# Side-chain replacements in a minibinder against ribosomal protein uS17

An exposed loop aspartate marks the binding site on small ribosomal subunit protein uS17, where acidic residues lie among valines and glycines. A helical minibinder of 78 residues was varied against this surface. All structures and outcomes described here were computed, and none was measured in an assay.

Target sequence: MAIGLDVPQPPEPDDPEAYDYEKCPFYGSLSVRGQTLEGTVVSTDMAKTVIVEREYDVFVPKYDRYMKRRSRIPAHVPGVLDDVAVGDEVTIAETRPLSKTKSHVVVEIIGGDE

Starting binder sequence: HLERLREIKRLVLEYIRNRSKAIYERLKERLVRLLREIPEEDYYDVERIIADEAGRRYGERARRIALRFVRRMIRAAQ

Folding the sequences together gives this model.
Amino acid sequence: MAIGLDVPQPPEPDDPEAYDYEKCPFYGSLSVRGQTLEGTVVSTDMAKTVIVEREYDVFVPKYDRYMKRRSRIPAHVPGVLDDVAVGDEVTIAETRPLSKTKSHVVVEIIGGDE
Amino acid sequence: HLERLREIKRLVLEYIRNRSKAIYERLKERLVRLLREIPEEDYYDVERIIADEAGRRYGERARRIALRFVRRMIRAAQ
């Protein structure tokens, strides 16, 4: 358990002198909220940022049926989790705004230990 | 079964080299089908063999990524 969440603590950074502590919840000063979301990484094209996709069903009264919706959330990747890749399932937590569109941080790569 | 293991390995290494969404989606369906042809008692060895090869070729970060990817594909195959 780490940072007040039910997630494993990642190992310390390899290069502590070059590490971005300001944007790390584990080894730095970034606060996270206790509510988390799970999703699948669909893009790692941006530096230190992943796009996390969640798919869910919504009922659409006009068609009297459930239809699939997707949401995509940009999330910051702390350096200690920088091996995250497309297809990984991740847990993200809400933070202060890190950029105009980014207010989440990756706090777990699900199934990443062992 | 060596032929199927070689193909599974080839596809995983292709994913490691290019981890775009398009490549991931294309490889997933084929990998799942190939893994269903592998006896379930062999899955642990399969994931370790492929992750070790990714690690030898591309480093420890690639080993971890490959291991997670193969495990996810195995769960999808079951």
């Amino acid at each position: 358990m780490a940072i007040g969440l039910d997630v494993p603590q990642p190992p310390e950074p390899d290069d502590p002198e070059a590490y971005d502590y300001e944007k790390c919840p584990f080894y730095g000063s970034l606060s996270v909220r206790g509510q988390t979301l799970e999703g699948t990484v669909v893009s790692t094209d941006m530096a230190k940022t992943v796009i996390v996709e969640r798919e869910y069903d919504v009922f659409v009264p006009k068609y009297d049926r459930y239809m699939k919706r997707r949401s995509r959330i940009p999330a910051h990747v702390p350096g200690v989790l920088d091996d995250v890749a497309v297809g990984d399932e991740v847990t993200i937590a809400e933070t202060r705004p890190l950029s105009k569109t980014k207010s989440h941080v990756v706090v777990e790569i699900i199934g990443g230990d062992e | 079964h060596l032929e199927r293991l070689r193909e599974i390995k080839r596809l995983v290494l292709e994913y490691i080299r290019n981890r775009s969404k398009a490549i991931y989606e294309r490889l997933k369906e084929r990998l799942v089908r190939l893994l269903r042809e592998i006896p379930e008692e062999d899955y642990y060895d399969v994931e370790r063999i492929i992750a070790d090869e990714a690690g030898r070729r591309y480093g420890e970060r690639a080993r971890r990524i490959a291991l997670r990817f193969v495990r996810r594909m195995i769960r999808a195959a079951q």

In the starting model, binder Arg64 and Arg68, on helix 4, formed salt bridges with that aspartate, target Asp83. Arg68 also paired with target Asp88, while binder Tyr15, Arg61 and Arg72 hydrogen-bonded to the target backbone. Each mutant was compared with the template, meaning the best design up to that point. All replacements were in the binder.

## Arg68 to Ala and Arg71 to Tyr

Replacing Arg68 with Ala and Arg71 with Tyr was predicted to destabilize the complex. Arg68 had bridged target Asp83 and Asp88 and lain against Ile109, Gly111 and Gly112, whereas Arg71 only grazed the target. Alanine has neither the charge nor the reach of arginine, a likely liability, but the mutant could not be docked reliably.

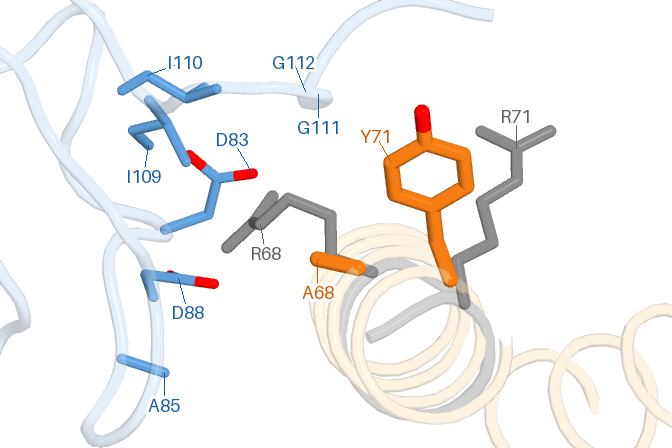
Arg68 to Ala and Arg71 to Tyr, overlaid on the template pose near target Asp83 and Asp88, with old side chains gray, new ones orange and target residues blue. Throughout, dashed lines are the polar contacts of just the one model drawn; the text goes by what most predictions agree on, which may be fewer bonds.

## Tyr15 to Lys, Ser20 to Trp and Arg68 to Val

Changing Tyr15 to Lys, Ser20 to Trp and Arg68 to Val destabilized the modelled complex and left its arrangement uncertain. Tyr15, on helix 1, had hydrogen-bonded to the backbone of target Val86, which the loop residue Ser20 brushed. Valine could not reproduce the salt bridges of Arg68, although any of the replacements may have contributed.

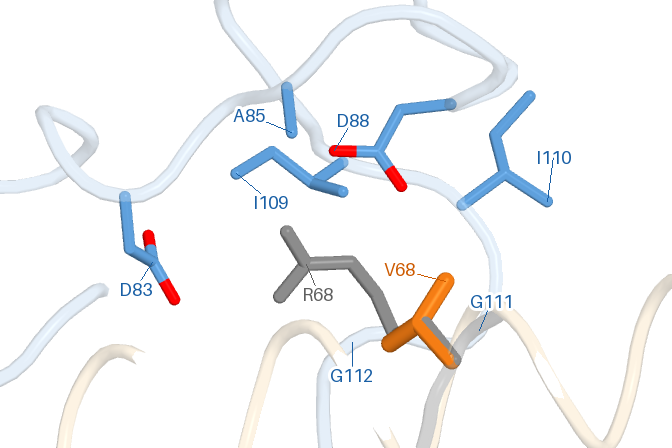
Arg68 to Val, overlaid on the template pose beside target Asp83, Asp88 and Ile109.

## Arg19 to Pro and Arg56 to Pro

The mutant combining Arg19 to Pro with Arg56 to Pro was predicted to form a less stable complex, with no dependable pose. Arg19, in a loop, had only skimmed target Ala85 and Val86, and Arg56 had no persistent partner. Proline lacks a backbone NH and may have distorted helix 3 at position 56.

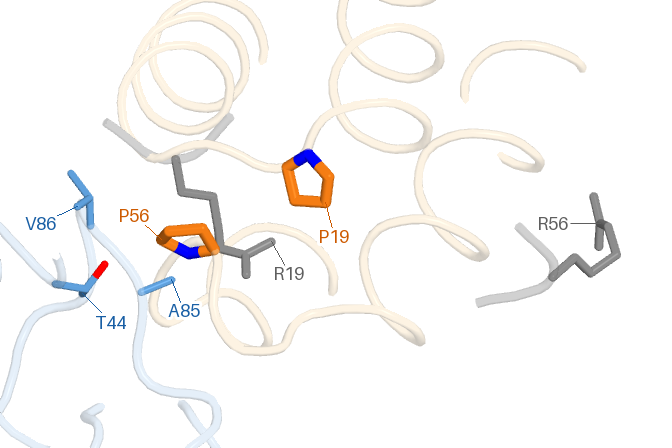
Arg19 to Pro and Arg56 to Pro, overlaid on the template pose, with target Thr44, Ala85 and Val86.

## Lys21 to Trp

Lys21 to Trp, on helix 2, was predicted to stabilize the complex greatly. The lysine had rested on target Val42, close to the like charge of target Arg72. Tryptophan covered target Thr40, Val42 and Val86, so it probably both relieved repulsion and buried more nonpolar surface. This mutant became the template.

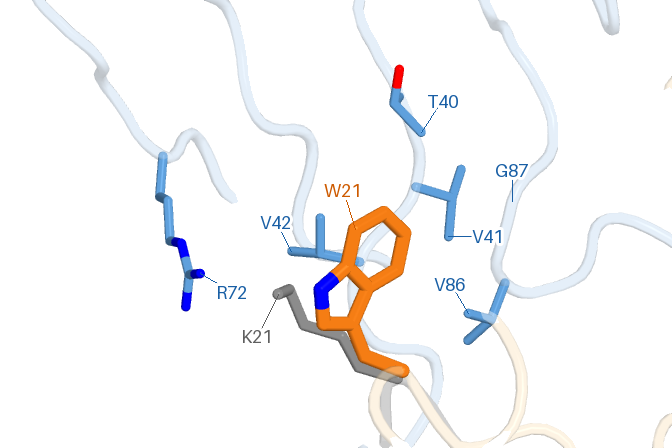
Lys21 to Trp beside target Thr40, Val42, Arg72 and Val86.

## Arg19 to Ser, Arg61 to Gln and Arg68 to Met

Together, Arg19 to Ser, Arg61 to Gln and Arg68 to Met were predicted to destabilize the complex severely. Arg61 had contacted target Asp82 and Asp83, and Arg68 had paired with Asp83 and Asp88. Methionine offers length without charge. No trustworthy pose emerged, but stripping positive charge from beside these aspartates was a plausible cause.

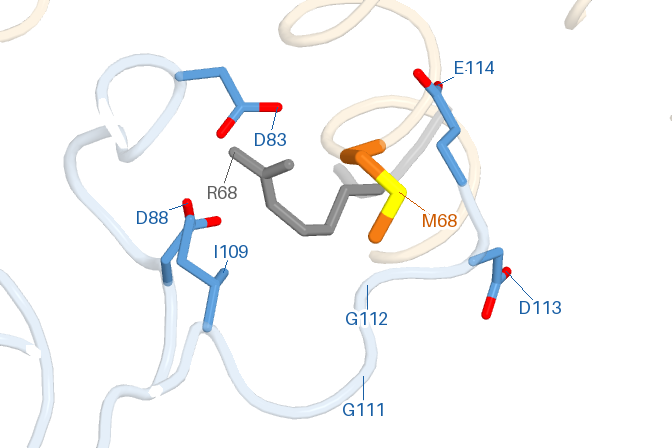
Arg68 to Met near target Asp83, Asp88 and Ile109.

## Ala62 to Glu and Arg72 to Asn

Predicted stability rose when Ala62 was changed to Glu and binder Arg72 to Asn. Position 62 had no lasting target contact in either form. Asn72 gave up the arginine's salt bridge with target Asp88 and its packing on Asp88 and Glu89, but kept the hydrogen bond to the Gly87 backbone. Binder Arg71 gained a bond to the backbone of target Gly111, which may have compensated. Neither replacement was tested alone, and both entered the template.

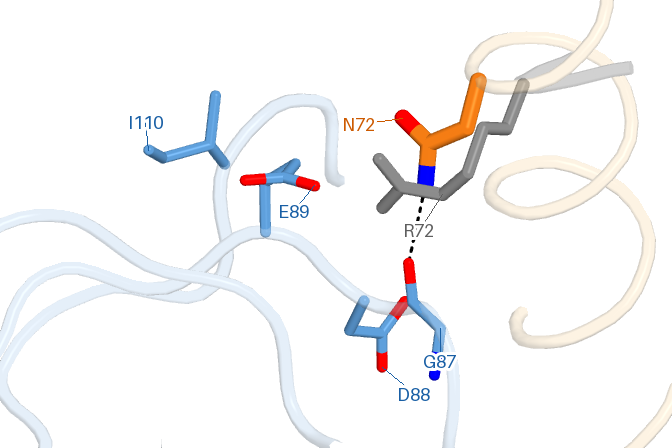
Binder Arg72 to Asn beside target Gly87, Asp88 and Glu89.

## Ile23 to Val, Val46 to Ile and Arg71 to Asp

Ile23 to Val, Val46 to Ile and Arg71 to Asp sharply destabilized the predicted complex, which had no well-defined pose. Ile23 and Val46 had not engaged the target consistently. Arg71 had hydrogen-bonded to the backbone of target Gly111 and Gly112, making its charge reversal the most obvious suspect.

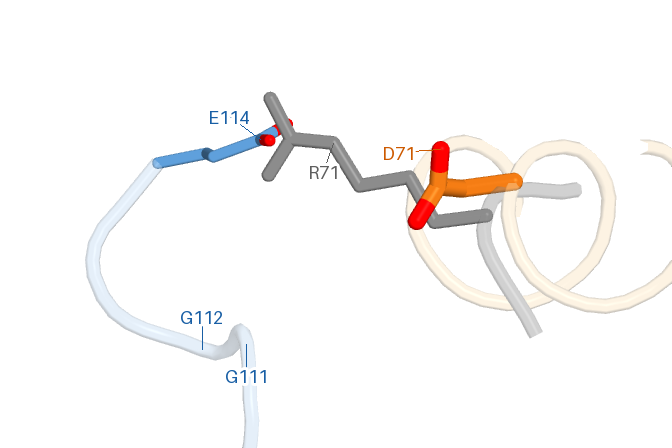
Arg71 to Asp near target Gly111, Gly112 and Glu114.

## Arg71 to Asp

Arg71 to Asp alone was predicted to destabilize the complex strongly, again without a reliable pose. Aspartate cannot donate the hydrogen bonds that arginine had made to the target glycines. In this template, it probably also brought uncompensated negative charge toward the target's acidic tail, Asp113 and Glu114.

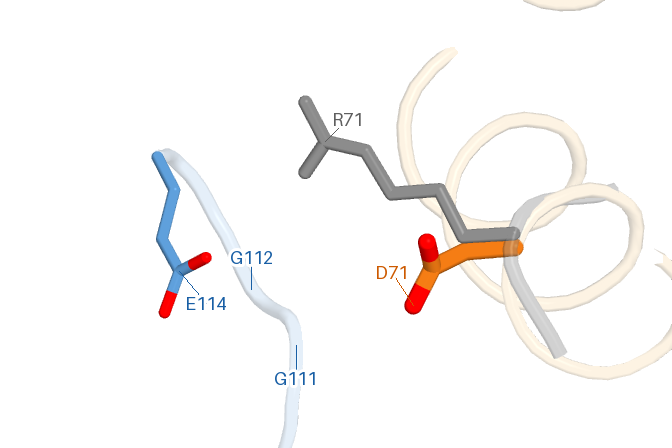
Arg71 to Asp, overlaid on the template pose by target Gly111, Gly112 and Glu114.

## Tyr15 to Leu, Arg19 to Val and Arg61 to His

Replacing Tyr15 with Leu, Arg19 with Val and Arg61 with His caused a large predicted destabilization. Leucine has no hydroxyl to bond with the backbone of target Val86, and histidine, short and mostly neutral, is a weak substitute for arginine beside target Asp83. Without a credible pose, these effects could not be separated from that of Val19.

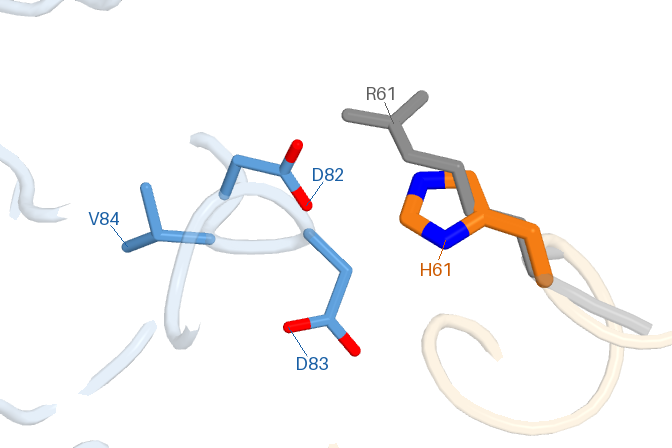
Arg61 to His, overlaid on the template pose at target Asp82, Asp83 and Val84.

## Val46 to Ile, Glu47 to Lys and Arg71 to Asp

The combination of Val46 to Ile, Glu47 to Lys and Arg71 to Asp was predicted to stabilize the complex. Ile46 stayed out of the interface, but Lys47, unlike the glutamate, reached from helix 3 to the backbone of target Asp113. Asp71 bonded to the backbone of Gly112 and Asp113, where arginine had held Gly111 and Gly112. Binder Arg48 gained a salt bridge with target Glu114 and binder Leu67 settled against Gly112, while binder Tyr24 lost contact with Val86.

The effect of Asp71 thus depended on its surroundings. Lys47 may have offset its charge and helped position the target's tail, although that replacement was not isolated. The template took on all three changes.

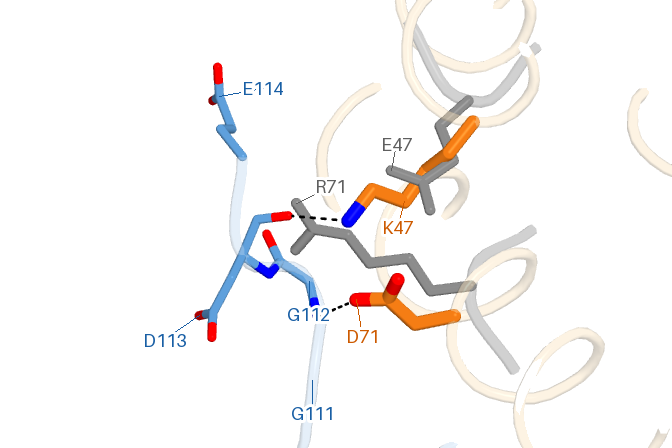
Arg71 to Asp and Glu47 to Lys beside target Gly112, Asp113 and Glu114.

## Tyr24 to Phe, Ile65 to Leu and Leu67 to Tyr

With Tyr24 changed to Phe, Ile65 to Leu and Leu67 to Tyr, the complex was predicted to be far less stable. The original residues had rested on target Gly87, on Ala85, and on Gly112 and Glu114, respectively. Such close packing on small residues may tolerate little change in shape, but the pose was too uncertain to locate a clash.

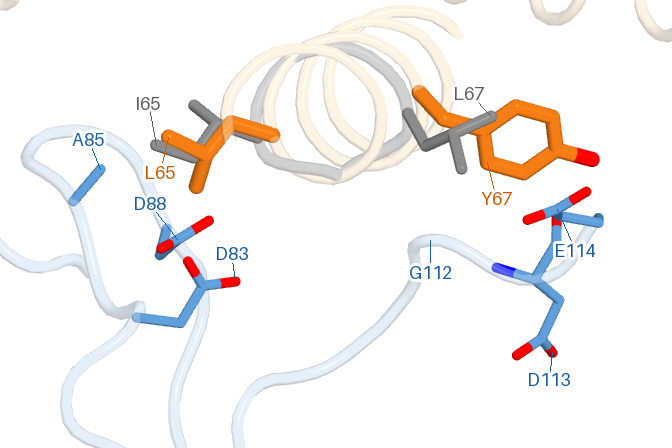
Ile65 to Leu and Leu67 to Tyr, overlaid on the template pose near target Ala85, Gly112 and Glu114.

## Tyr15 to Glu and Arg61 to Gln

Tyr15 to Glu with Arg61 to Gln markedly destabilized the computed complex, and no convincing pose remained. Glutamate cannot stand in for the tyrosine as a hydrogen-bond donor near target Val86, and glutamine removed a positive charge beside Asp82 and Asp83. Both changes made the binder more negative, which probably suited this acidic loop poorly.

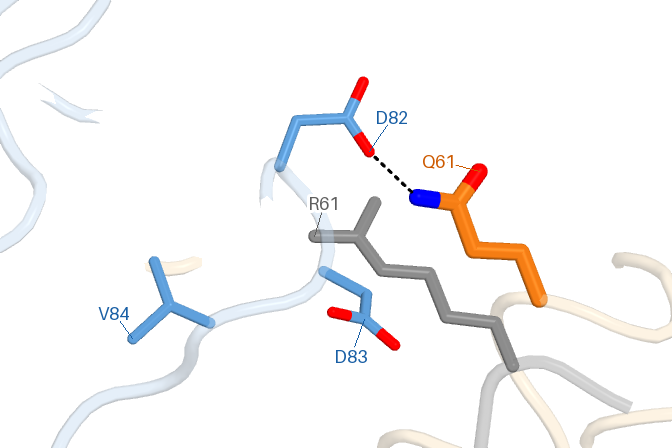
Arg61 to Gln beside target Asp82, Asp83 and Val84.

## Arg61 to Lys

Arg61 to Lys left predicted stability essentially unchanged, and the template kept its arginine. Lysine still lay against target Asp83 but lost the hydrogen bond to the Asp82 backbone. That bond therefore appeared dispensable when a long, positive side chain remained.

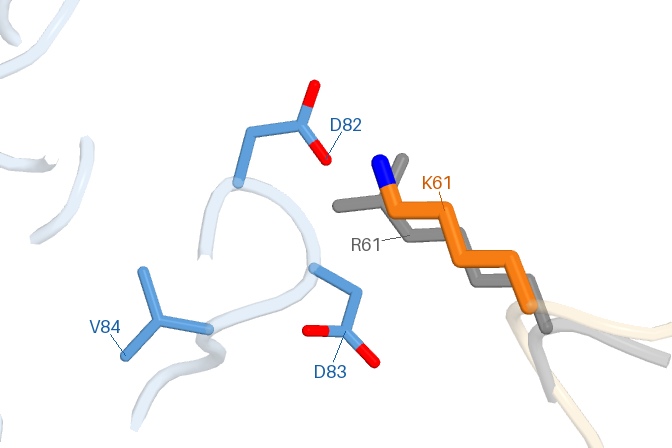
Arg61 to Lys beside target Asp82, Asp83 and Val84.

## Arg61 to Tyr and Arg68 to Lys

Pairing Arg61 to Tyr with Arg68 to Lys was predicted to destabilize the complex substantially and gave no secure pose. Tyrosine removed the charge at position 61. Lysine kept it at position 68, but lacks the broad guanidinium group with which arginine had spanned target Asp83 and Asp88. Either difference could have been responsible.

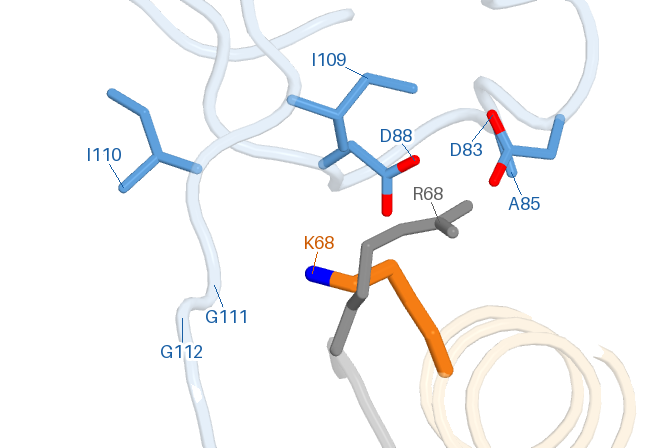
Arg68 to Lys near target Asp83, Asp88 and Ile109.

## Tyr24 to Gln and Arg48 to Tyr

A large drop in predicted stability followed Tyr24 to Gln and Arg48 to Tyr. Glutamine offered no ring to lay over target Gly87, and tyrosine could not form the salt bridge Arg48 had made with target Glu114. Both losses may have mattered, though the mutant's placement was unresolved.

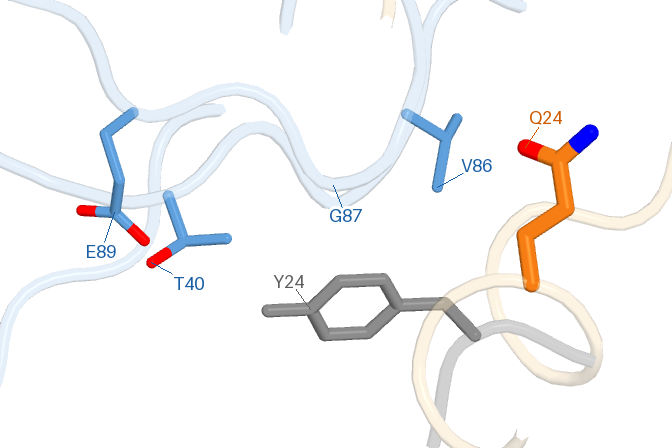
Tyr24 to Gln, overlaid on the template pose near target Thr40, Val86 and Gly87.

## Arg63 to Met and Arg75 to Lys

Arg63 to Met and Arg75 to Lys were together predicted to destabilize the complex greatly, leaving no reliable pose. Arg63 had formed a salt bridge with target Glu114, whereas Arg75 made only glancing contact with Glu89, Ile110 and Gly111. Neutralizing position 63 seemed the likelier cause.

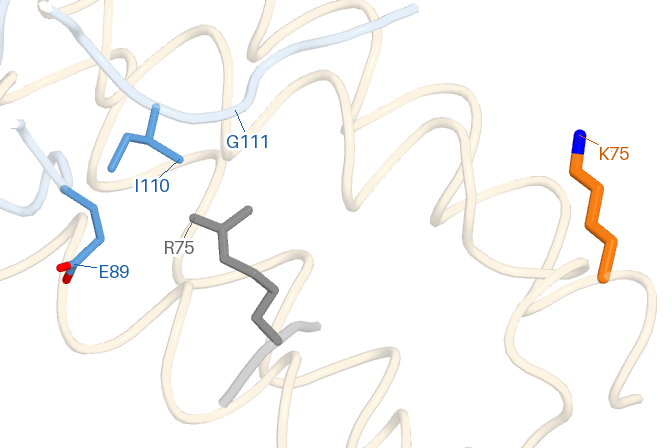
Arg75 to Lys, overlaid on the template pose near target Glu89, Ile110 and Gly111.

## Arg19 to Thr and Asp71 to Asn

Changing Arg19 to Thr and Asp71 to Asn strongly destabilized the modelled complex. Position 19 remained peripheral. Asn71 lost the aspartate's bonds to the backbone of target Gly112 and Asp113 and merely grazed Glu114. Binder Lys47 and Arg63 also released the tail, and Ile65 left target Ala85. New packing by binder Tyr15, Tyr24 and Arg64 on the target's Asp83 to Val86 stretch apparently did not compensate.

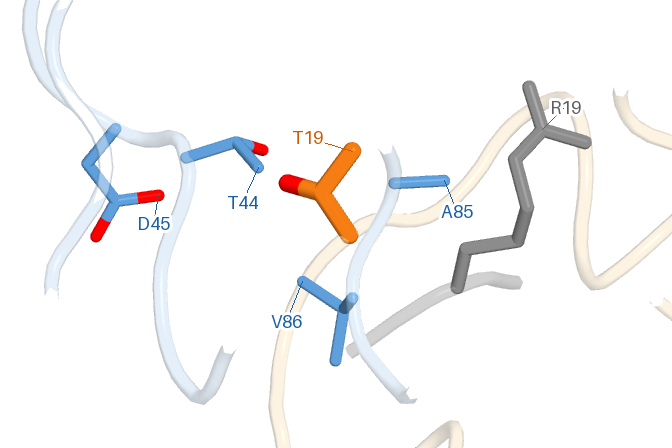
Arg19 to Thr near target Thr44, Asp45, Ala85 and Val86.

## Leu67 to Lys

Leu67 to Lys was predicted to destabilize the complex. Leucine had packed against target Gly112 and Glu114, while lysine scarcely reached Glu114 despite their opposite charges. Binder Lys47, Arg48 and Arg63 lost their bonds to the tail, although Tyr24 and Ile65 gained packing on target Val86 and Asp83, respectively. The leucine probably provided a nonpolar platform that held the tail near its charged partners.

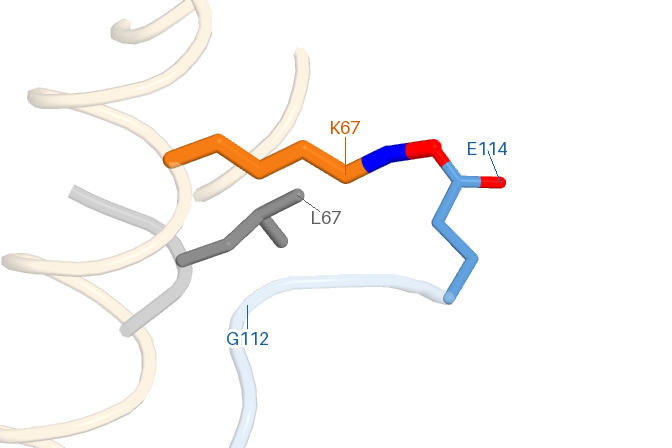
Leu67 to Lys beside target Gly112 and Glu114.

## Arg19 to Ile, Trp21 to Leu and Arg68 to Tyr

The mutant carrying Arg19 to Ile, Trp21 to Leu and Arg68 to Tyr was predicted to form a much less stable complex and could not be placed with confidence. Leucine offered less surface than tryptophan to target Thr40, Val42 and Val86, and tyrosine could not form salt bridges with Asp83 and Asp88. Both ends of the site may have been affected.

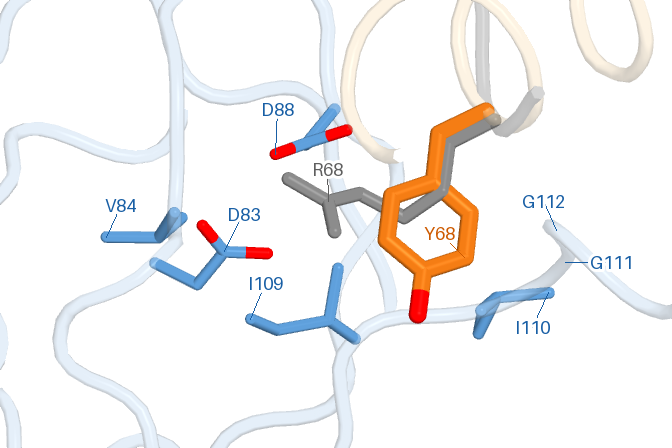
Arg68 to Tyr, overlaid on the template pose near target Asp83, Asp88 and Ile109.

## The resulting design and the target's preferences

The best design carried Lys21 to Trp, Val46 to Ile, Glu47 to Lys, Ala62 to Glu, Arg71 to Asp and Arg72 to Asn. Its interface was modelled with confidence, and its complex was predicted to be far more stable than the starting one.

Final binder sequence: HLERLREIKRLVLEYIRNRSWAIYERLKERLVRLLREIPEEDYYDIKRIIADEAGRRYGERERRIALRFVDNMIRAAQ

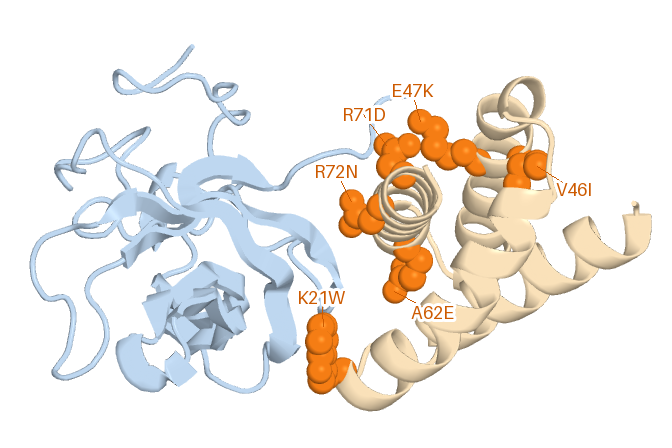
The final complex, with the target pale blue, the binder pale orange and the side chains that differ from the start as orange spheres.

The predictions favored a large aromatic residue at binder position 21, over target Thr40, Val42 and Val86, in place of a positive charge near target Arg72. At the acidic loop, they favored Arg68 between target Asp83 and Asp88, supported by Arg64 and by arginine or lysine at position 61. Every mutant that replaced Arg68 or Tyr15 fared worse, although each also carried other changes. Binder Tyr15 and Asn72 supplied hydrogen bonds to the backbone of target Val86 and Gly87, while Tyr24 and Ile65 covered Gly87 and Ala85.

At the target's tail, the predictions favored nonpolar packing from binder Leu67 and Tyr44, surrounded by the positive charges of Lys47, Arg48 and Arg63. Asp71 was favored only in the company of Ile46 and Lys47. The changes to avoid, on these predictions, were lysine at position 67, uncompensated negative charge near the tail and, less certainly, helical proline or loss of the arginines paired with the target's carboxylates.